# Designing a nanobody against an ABM domain-containing protein

Target, an ABM domain-containing protein from Eubacteriales: MIIAITSFKTKPGQRSEFVELAQDCIKGTHAEKGNVMYEALLAPEDENTVFYIEQWENLETAVAHLQAPHYLAFSQKSVELRVGEPKVELFNAEKLTPEDFRKIFDNIPKTK

Starting nanobody, numbered sequentially along its chain: QVQLVESGGGLVQAGGSLRLSCAASGSISGANLLGWYRQAPGKQRELVAAIIIGDYILYADSVKGRFTLSRDNAKNTVYLQMNSLKPEDTAVYYCNVVLPGSYWGQGTQVTVSS

Structure prediction before any mutation:
Amino acid sequence: MIIAITSFKTKPGQRSEFVELAQDCIKGTHAEKGNVMYEALLAPEDENTVFYIEQWENLETAVAHLQAPHYLAFSQKSVELRVGEPKVELFNAEKLTPEDFRKIFDNIPKTK
Amino acid sequence: QVQLVESGGGLVQAGGSLRLSCAASGSISGANLLGWYRQAPGKQRELVAAIIIGDYILYADSVKGRFTLSRDNAKNTVYLQMNSLKPEDTAVYYCNVVLPGSYWGQGTQVTVSS
């Protein structure tokens, strides 16, 4: 599973317009093969920051997203609303099962 | 607008090598994707190799160990070194750069004879 965390900085007063512009991209992304999650999150303490939290089944589907018309349209139009380039972090992750968690916990060295 | 100029395609015998180059008319240092796709007759265009977000390099399974992707940001150029070429590598190879917007080269033919 691929998790991506993207942060944008918006120009002063532009966060609401940025999020409104993103809605078509979000809807289109939910329909893409391999998309598990794609949501914009607002940072309440920083009125000029927007995060995206993304989950993709694999790297192939996450990379295919970069060619999607709804993504490309958002990417071009959002330039005038943002400051600098977005910051992106990619993670290759596995969701822990309760059994996996118990095995990890049971293997922690015990102190006497 | 970014214009892409490809070079280095041609005819080569199986086991041979080619080096593809893609020169961009503008900076590529901030691109979300820098890479190469290919399209064989009667097939869909497929990803061959790409440098994506934060310098992660992806290769198609069919080319791993044989192809090497690199870039020179000062020259705004992307390279694909193709070694141990096989007839199934025969295709039109397209350079792709994703900035705000997606830009494609015109394609360069690679033909690998047996």

All structures and outcomes here are computed rather than measured, with each change judged by how a prediction rates the interface.

## L33N, I53V, G101N and S102R

With L33N, I53V, G101N and S102R, predicted binding is much weaker than for the starting design, which remains the running best. There, Leu33 in the binder's CDR1 rests on target Leu66, and Ile53 in CDR2 meets target Val88. In CDR3, Ser102 hydrogen-bonds to target Gln67 and touches Leu72, which binder Gly101 grazes. The mutant cannot be placed reliably, so lost hydrophobic contact and CDR3 crowding are only possible explanations.

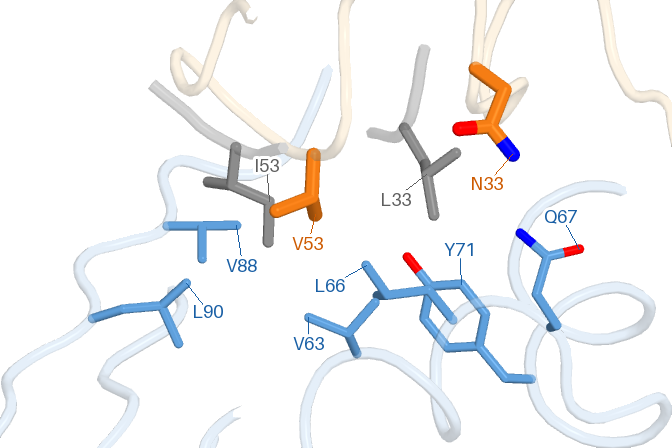
I53V and L33N near target Leu66 and Val88, with old side chains gray, new ones orange and target residues blue. Only one of the repeated predictions is pictured each time, with dashes for its possible hydrogen bonds; a bond that most other predictions lack is treated as absent in the text.

## L33R and S102R

The L33R and S102R mutant scores far below the running best. Its position on the target is uncertain. Both edits put a long, charged side chain beside a target leucine, Leu66 or Leu72, where it may be hard to fit or keep hydrated.

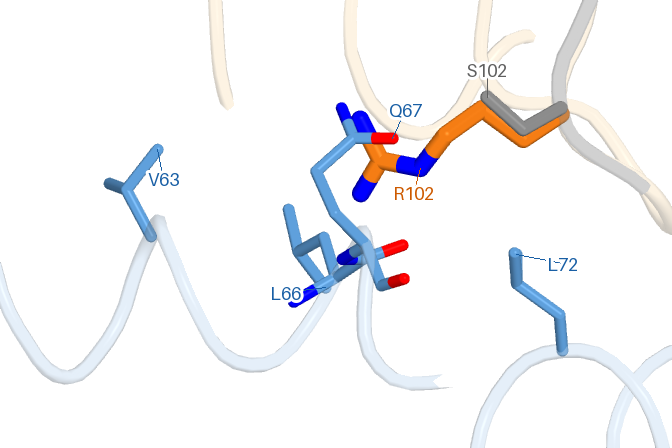
S102R near target Gln67 and Leu72, with the mutant laid onto the earlier pose.

## Y56E, L99R, S102P and Y103F

Together, Y56E, L99R, S102P and Y103F have a strongly negative predicted effect. No dependable binding arrangement emerges. Glutamate replaces the CDR2 ring lying against target Leu90, and proline removes the hydroxyl available to target Gln67. These seem likelier causes than the edits at binder positions 99 and 103, which only brush the target.

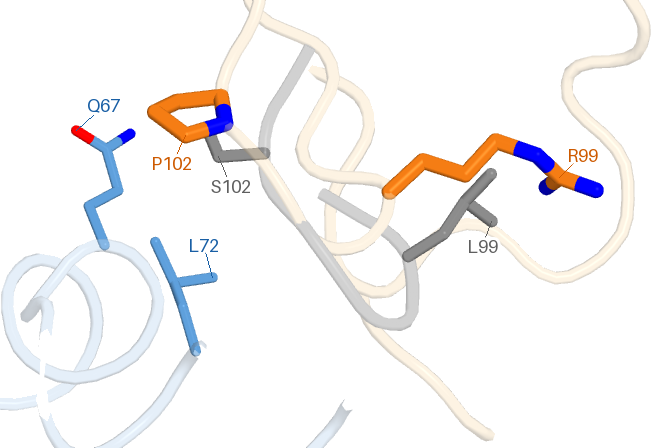
S102P and L99R, with target Gln67 and Leu72.

## L33M, I53W, V98T and S102A

Predicted binding is weaker with L33M, I53W, V98T and S102A. Binder Met33 adds contact with target Val63, and Trp53 spreads across target Leu66, Val88 and Leu90. Binder Ala102 loses the hydrogen bond to target Gln67, while Thr98 in CDR3 forms one. The contacts do not explain the decline, and show that touching more of the target need not help.

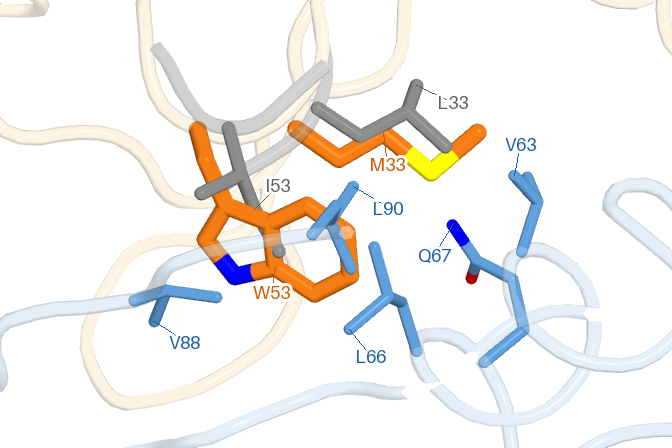
I53W and L33M among target Val63, Leu66, Val88 and Leu90.

## I53Y and S102H

The I53Y and S102H mutant scores above the running best and takes its place. Binder Tyr53 keeps the contact with target Val88 and also reaches Leu66 and Leu90, spanning a hydrophobic patch between helix and strand. Binder His102 preserves serine's contacts with target Gln67 and Leu72. Wider coverage with that hydrogen bond intact may explain the gain, although neither edit is tested alone.

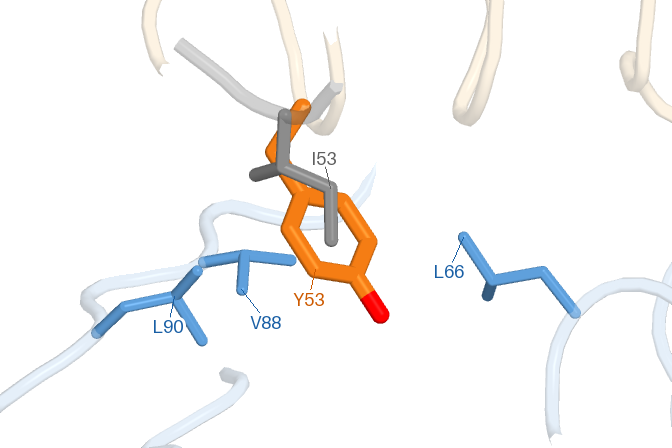
I53Y against target Leu66, Val88 and Leu90.

## L33V, V98D and H102S

For L33V, V98D and H102S, predicted binding is much weaker than for the running best. Binder Val33 still meets target Leu66, but the restored Ser102 makes no hydrogen bond to target Gln67 here. Binder Asp98 brings a charge close to target Leu66, Tyr71 and Leu72, where shedding water is probably costly.

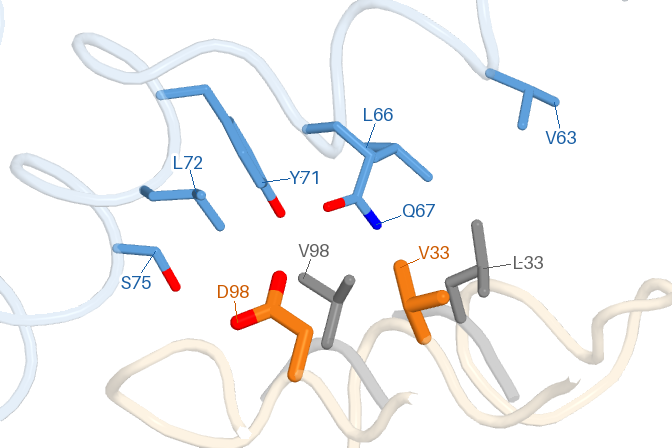
V98D and L33V near target Leu66, Gln67, Tyr71 and Leu72.

## N32Y, L99M and H102S

N32Y, L99M and H102S strengthen predicted binding, and this mutant becomes the running best. In CDR1, Asn32 hydrogen-bonded to target Tyr71. The longer Tyr32 reaches a target loop, bonding to Arg82 and Glu85 and resting against Glu85 and Pro86.

Binder Met99, like leucine, only grazes target Ser75, and Ser102 retains the bond to target Gln67. Tyr32 is therefore the likeliest contributor. The gain comes despite framework Asp61 now sitting near the similarly charged target Glu60.

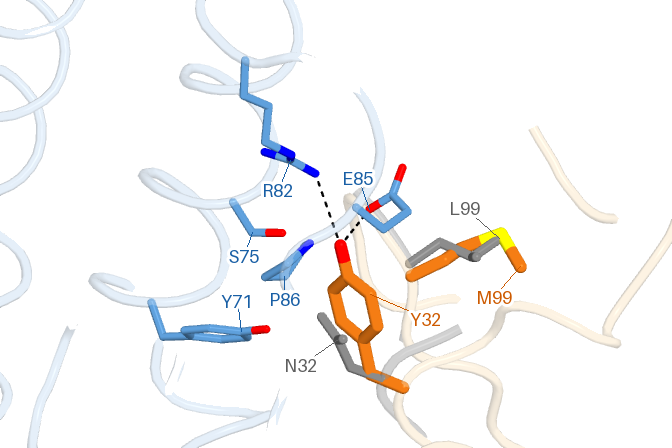
N32Y and L99M, with target Tyr71, Ser75, Arg82, Glu85 and Pro86.

## L33I, L58P, N96H and G101F

The predicted effect of L33I, L58P, N96H and G101F is strongly negative. The mutant has no trustworthy placement, and several causes are plausible. Proline may distort CDR2 where Leu58 covered target Leu59 and Val63. Histidine may disrupt binder Asn96's hydrogen bond to target Gln67, and phenylalanine adds bulk where glycine skimmed target Leu72 and Gln76.

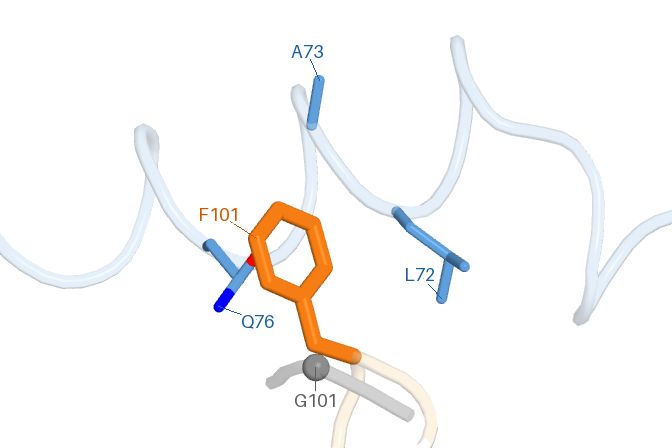
G101F near target Leu72, Ala73 and Gln76, with the mutant laid onto the earlier pose.

## Y56I, L58A, V98I and P100A

Combining Y56I, L58A, V98I and P100A gives much weaker predicted binding. Binder Ile56 still touches target Leu90, and Ile98 meets target Leu66, but the short Ala58 loses target Val63. In CDR3, Pro100 lay against target Gln76 and Val79, whereas alanine bonds through its backbone to target Ser75 and Gln76. Binder Tyr53 also leaves target Leu66, so thinner hydrophobic coverage by CDR2 may outweigh the new bonds.

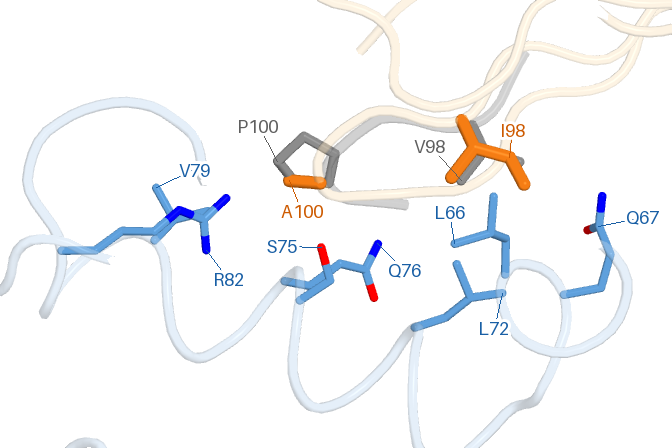
P100A and V98I near target Leu66, Ser75, Gln76 and Val79.

## Y32L, Y56N and S102H

With Y32L, Y56N and S102H, the mutant falls far below the running best. Its binding mode is unresolved. Leucine cannot make Tyr32's hydrogen bonds to target Arg82 and Glu85, and asparagine offers target Leu90 little hydrophobic surface. Binder His102 was tolerated earlier, so suspicion falls on the lost tyrosines.

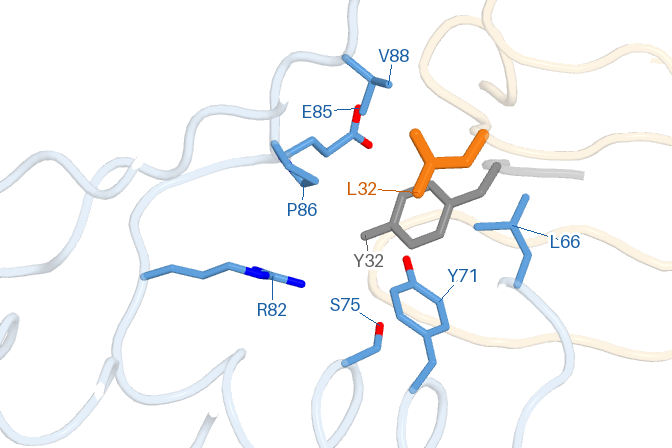
Y32L near target Arg82, Glu85 and Pro86.

## M99G and P100G

Predicted binding weakens sharply with M99G and P100G. Binder Gly99 has no consistent contact, and Gly100 only skims the target around Gln76 and Val79, where proline sat firmly. Adjacent glycines may leave CDR3 too flexible, with no new bonds to compensate.

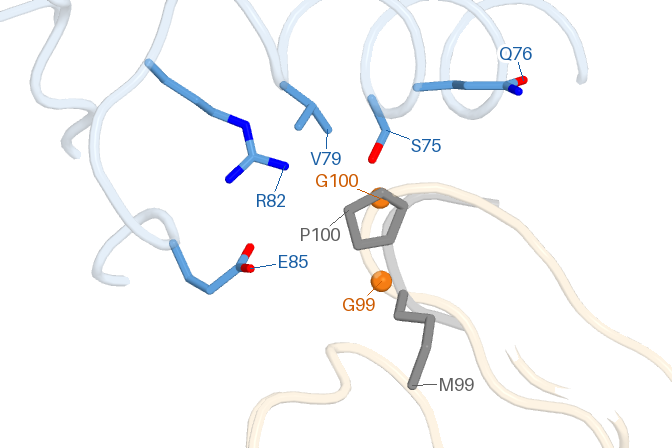
P100G and M99G near target Ser75, Gln76 and Val79.

## Y53K and L58R

The Y53K and L58R mutant scores far below the running best. Binder Lys53 forms a salt bridge with target Glu85 but gives up Leu66 and Val88. Binder Arg58 keeps target Leu59 and loses Val63. The charge pair apparently cannot repay the loss of hydrophobic contact.

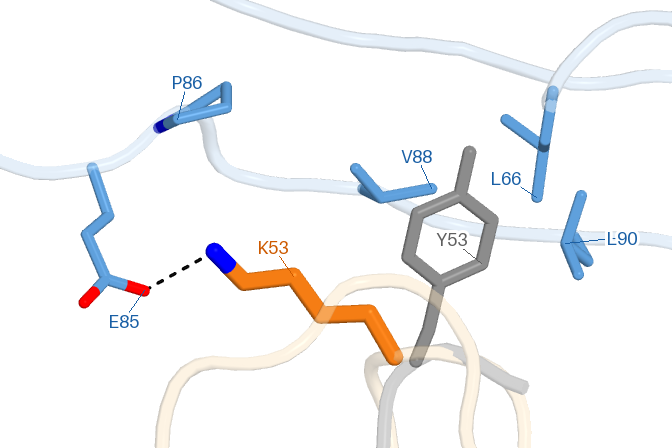
Y53K, with target Leu66, Glu85 and Val88.

## Y56I and P100D

Y56I with P100D has a strongly negative predicted effect. Binder Ile56 stays against target Leu90, while Asp100 touches target Gln76 and bonds to it through the backbone, but loses Val79. Elsewhere, binder Tyr32 leaves target Pro86 and framework Tyr37 fits less closely against target Gln67, suggesting a shift across the interface.

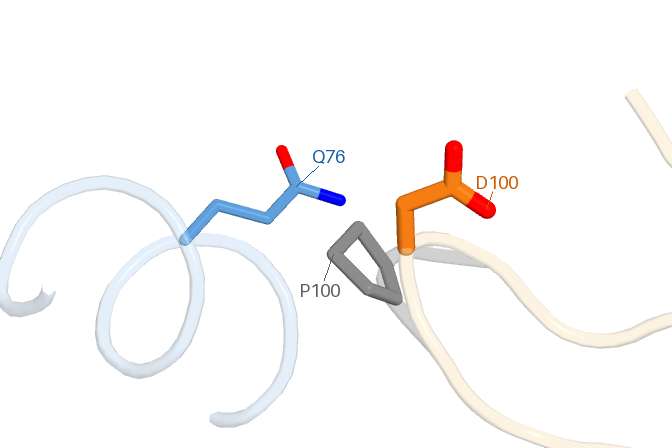
P100D beside target Gln76, with the old binder laid onto the new pose.

## L33V and Y53V

Predicted binding is far weaker for L33V and Y53V. Binder Val33 now scarcely reaches target Leu66, and Val53 retains only target Val88. Binder Tyr37 also loses its hydrogen bond to target Gln67. Shortening both side chains probably leaves Leu66 poorly covered.

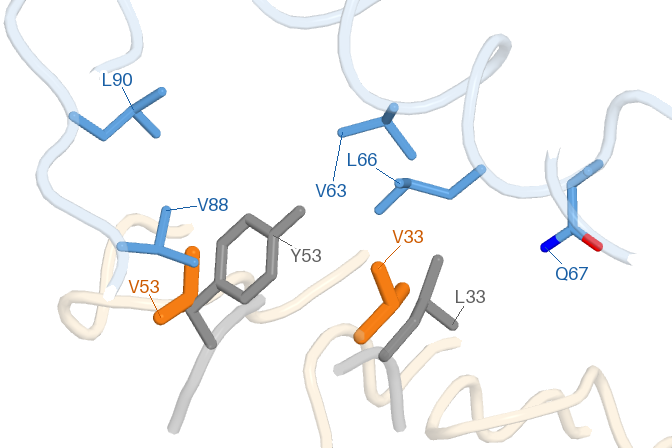
Y53V and L33V around target Leu66, Gln67 and Val88.

## Y56N, L58I and P100G

The mutant carrying Y56N, L58I and P100G scores well below the running best. Binder Ile58 preserves contact with target Leu59 and Val63. Binder Asn56 still touches target Leu90, though with a smaller, polar surface, and Gly100 merely brushes the target helix. Losing the tyrosine ring, or losing proline's contacts without replacement, could account for the drop.

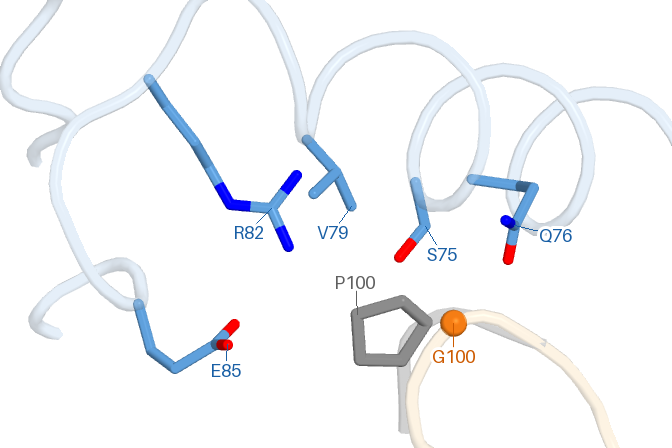
P100G near target Ser75, Gln76 and Val79.

## Y32L, V98D and P100G

Y32L, V98D and P100G greatly weaken predicted binding. The model cannot settle on a placement, so contacts offer no explanation. The edits remove the tyrosine reaching the target's Glu85 loop, put a charge near target Leu66 and Leu72, and loosen CDR3. Any of these might contribute.

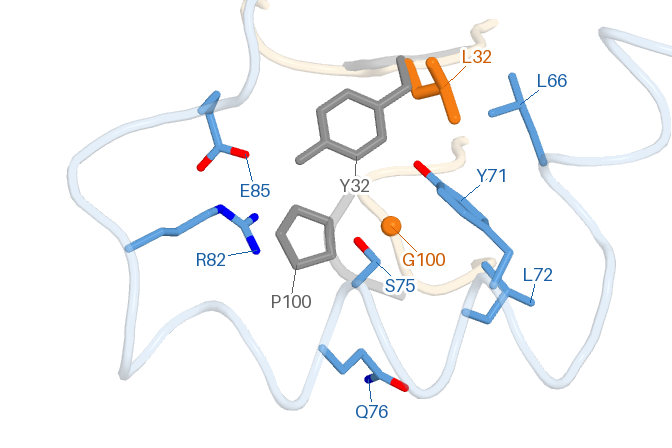
Y32L and P100G near target Gln76, Arg82 and Glu85, with the mutant laid onto the earlier pose.

## Y56I and P100E

The predicted effect of Y56I and P100E is negative. Binder Ile56 again meets target Leu90, and Glu100 trades proline's side-chain contacts for backbone bonds to target Ser75 and Gln76. The decline is milder than with Y56I and P100D, so glutamate appears better tolerated than aspartate here. The cost of Y56I itself remains unknown.

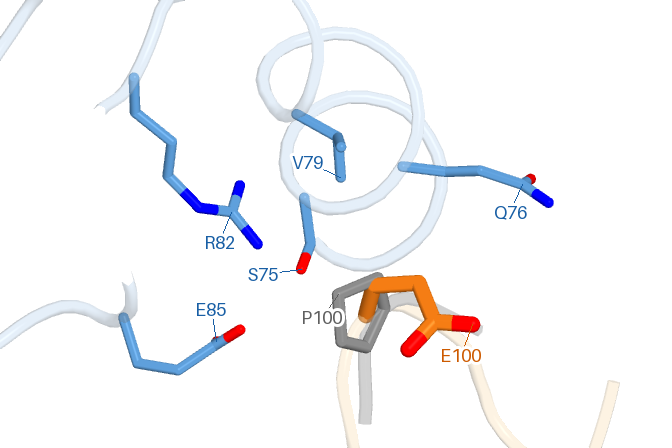
P100E near target Ser75, Gln76 and Val79.

## Y53S, L58I, Y59F and P100G

With Y53S, L58I, Y59F and P100G, predicted binding is stronger, and the mutant becomes the running best. Binder Ser53 hydrogen-bonds to the backbone of target Val88 while still touching that residue. Binder Tyr32 gives up its hydrogen bonds and extends over target Leu66, Tyr71 and Val88, perhaps using room vacated by Tyr53.

Binder Gly100 now makes backbone hydrogen bonds to target Ser75, Gln76 and Glu85. Binder Ile58 keeps target Leu59 and Val63, while position 59 in CDR2 has no lasting contact before or after. L58I and P100G fared poorly alongside Y56N, so their value seems to depend on context, possibly on keeping Tyr56 or gaining Ser53.

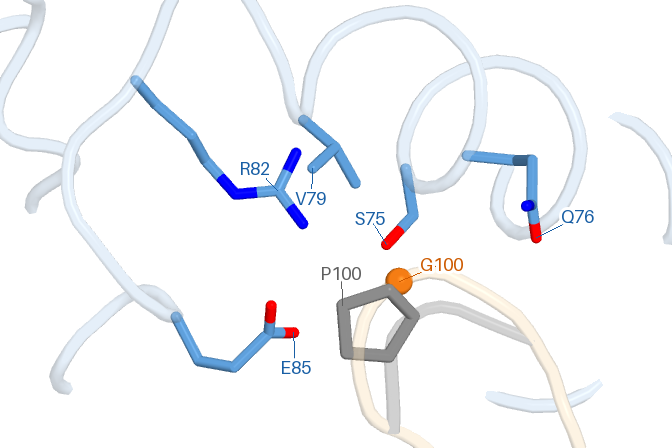
P100G with target Ser75, Gln76 and Glu85.

## S53Y, N96H and G100N

S53Y, N96H and G100N put the mutant far below the running best. No reliable pose is found. The restored Tyr53 might compete with binder Tyr32 for space, His96 may disturb the bond to target Gln67, and Asn100 may not fit where glycine approaches the helix.

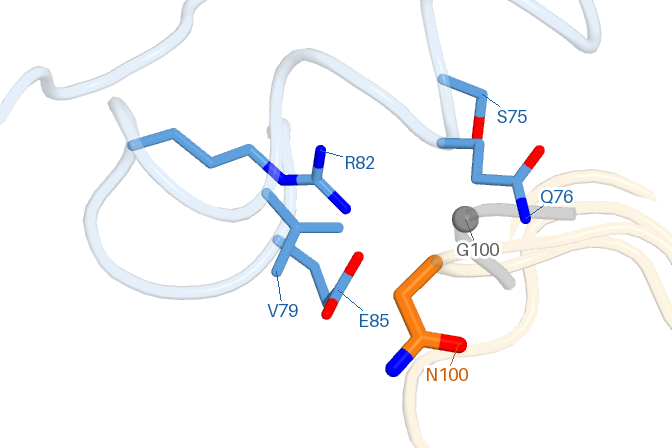
G100N near target Ser75, Gln76 and Glu85.

## What this target wants from a binder

The best design overall carries N32Y, I53S, L58I, Y59F, L99M and P100G relative to the start. Its predicted binding is much stronger, and its interface is modelled with confidence.

Final sequence: QVQLVESGGGLVQAGGSLRLSCAASGSISGAYLLGWYRQAPGKQRELVAAIISGDYIIFADSVKGRFTLSRDNAKNTVYLQMNSLKPEDTAVYYCNVVMGGSYWGQGTQVTVSS

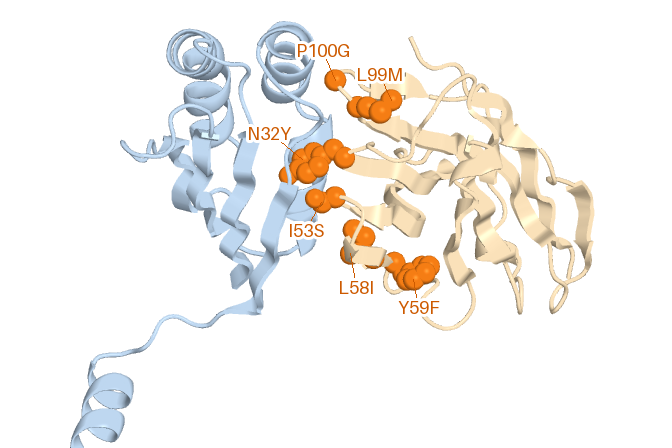
The final complex, with the target pale blue, the binder pale orange and side chains that differ from the start as orange spheres.

The predictions favor broad coverage of the target's hydrophobic surface. Binder Tyr32 and Leu33 share target Leu66, Tyr56 covers target Val88 and Leu90, and leucine or isoleucine at position 58 spans target Leu59 and Val63. Position 53 can supply a tyrosine ring or, in the best design, a serine that bonds to the target strand.

They also favor hydrogen-bonding partners for target Gln67, supplied by binder Tyr37, Asn96 and Ser102. At the CDR3 tip, binder Met99 rests against target Glu85, while Gly100 and Gly101 offer backbone bonds around target Gln76. Glycine at position 100 appears useful only when such bonds form.

The predictions argue against charges at binder positions 33, 53, 58 and 98, shortening Leu33, replacing Tyr32 or Tyr56, histidine at position 96, and glycines at both 99 and 100. Because every mutant combines edits, these are preferences inferred from combinations.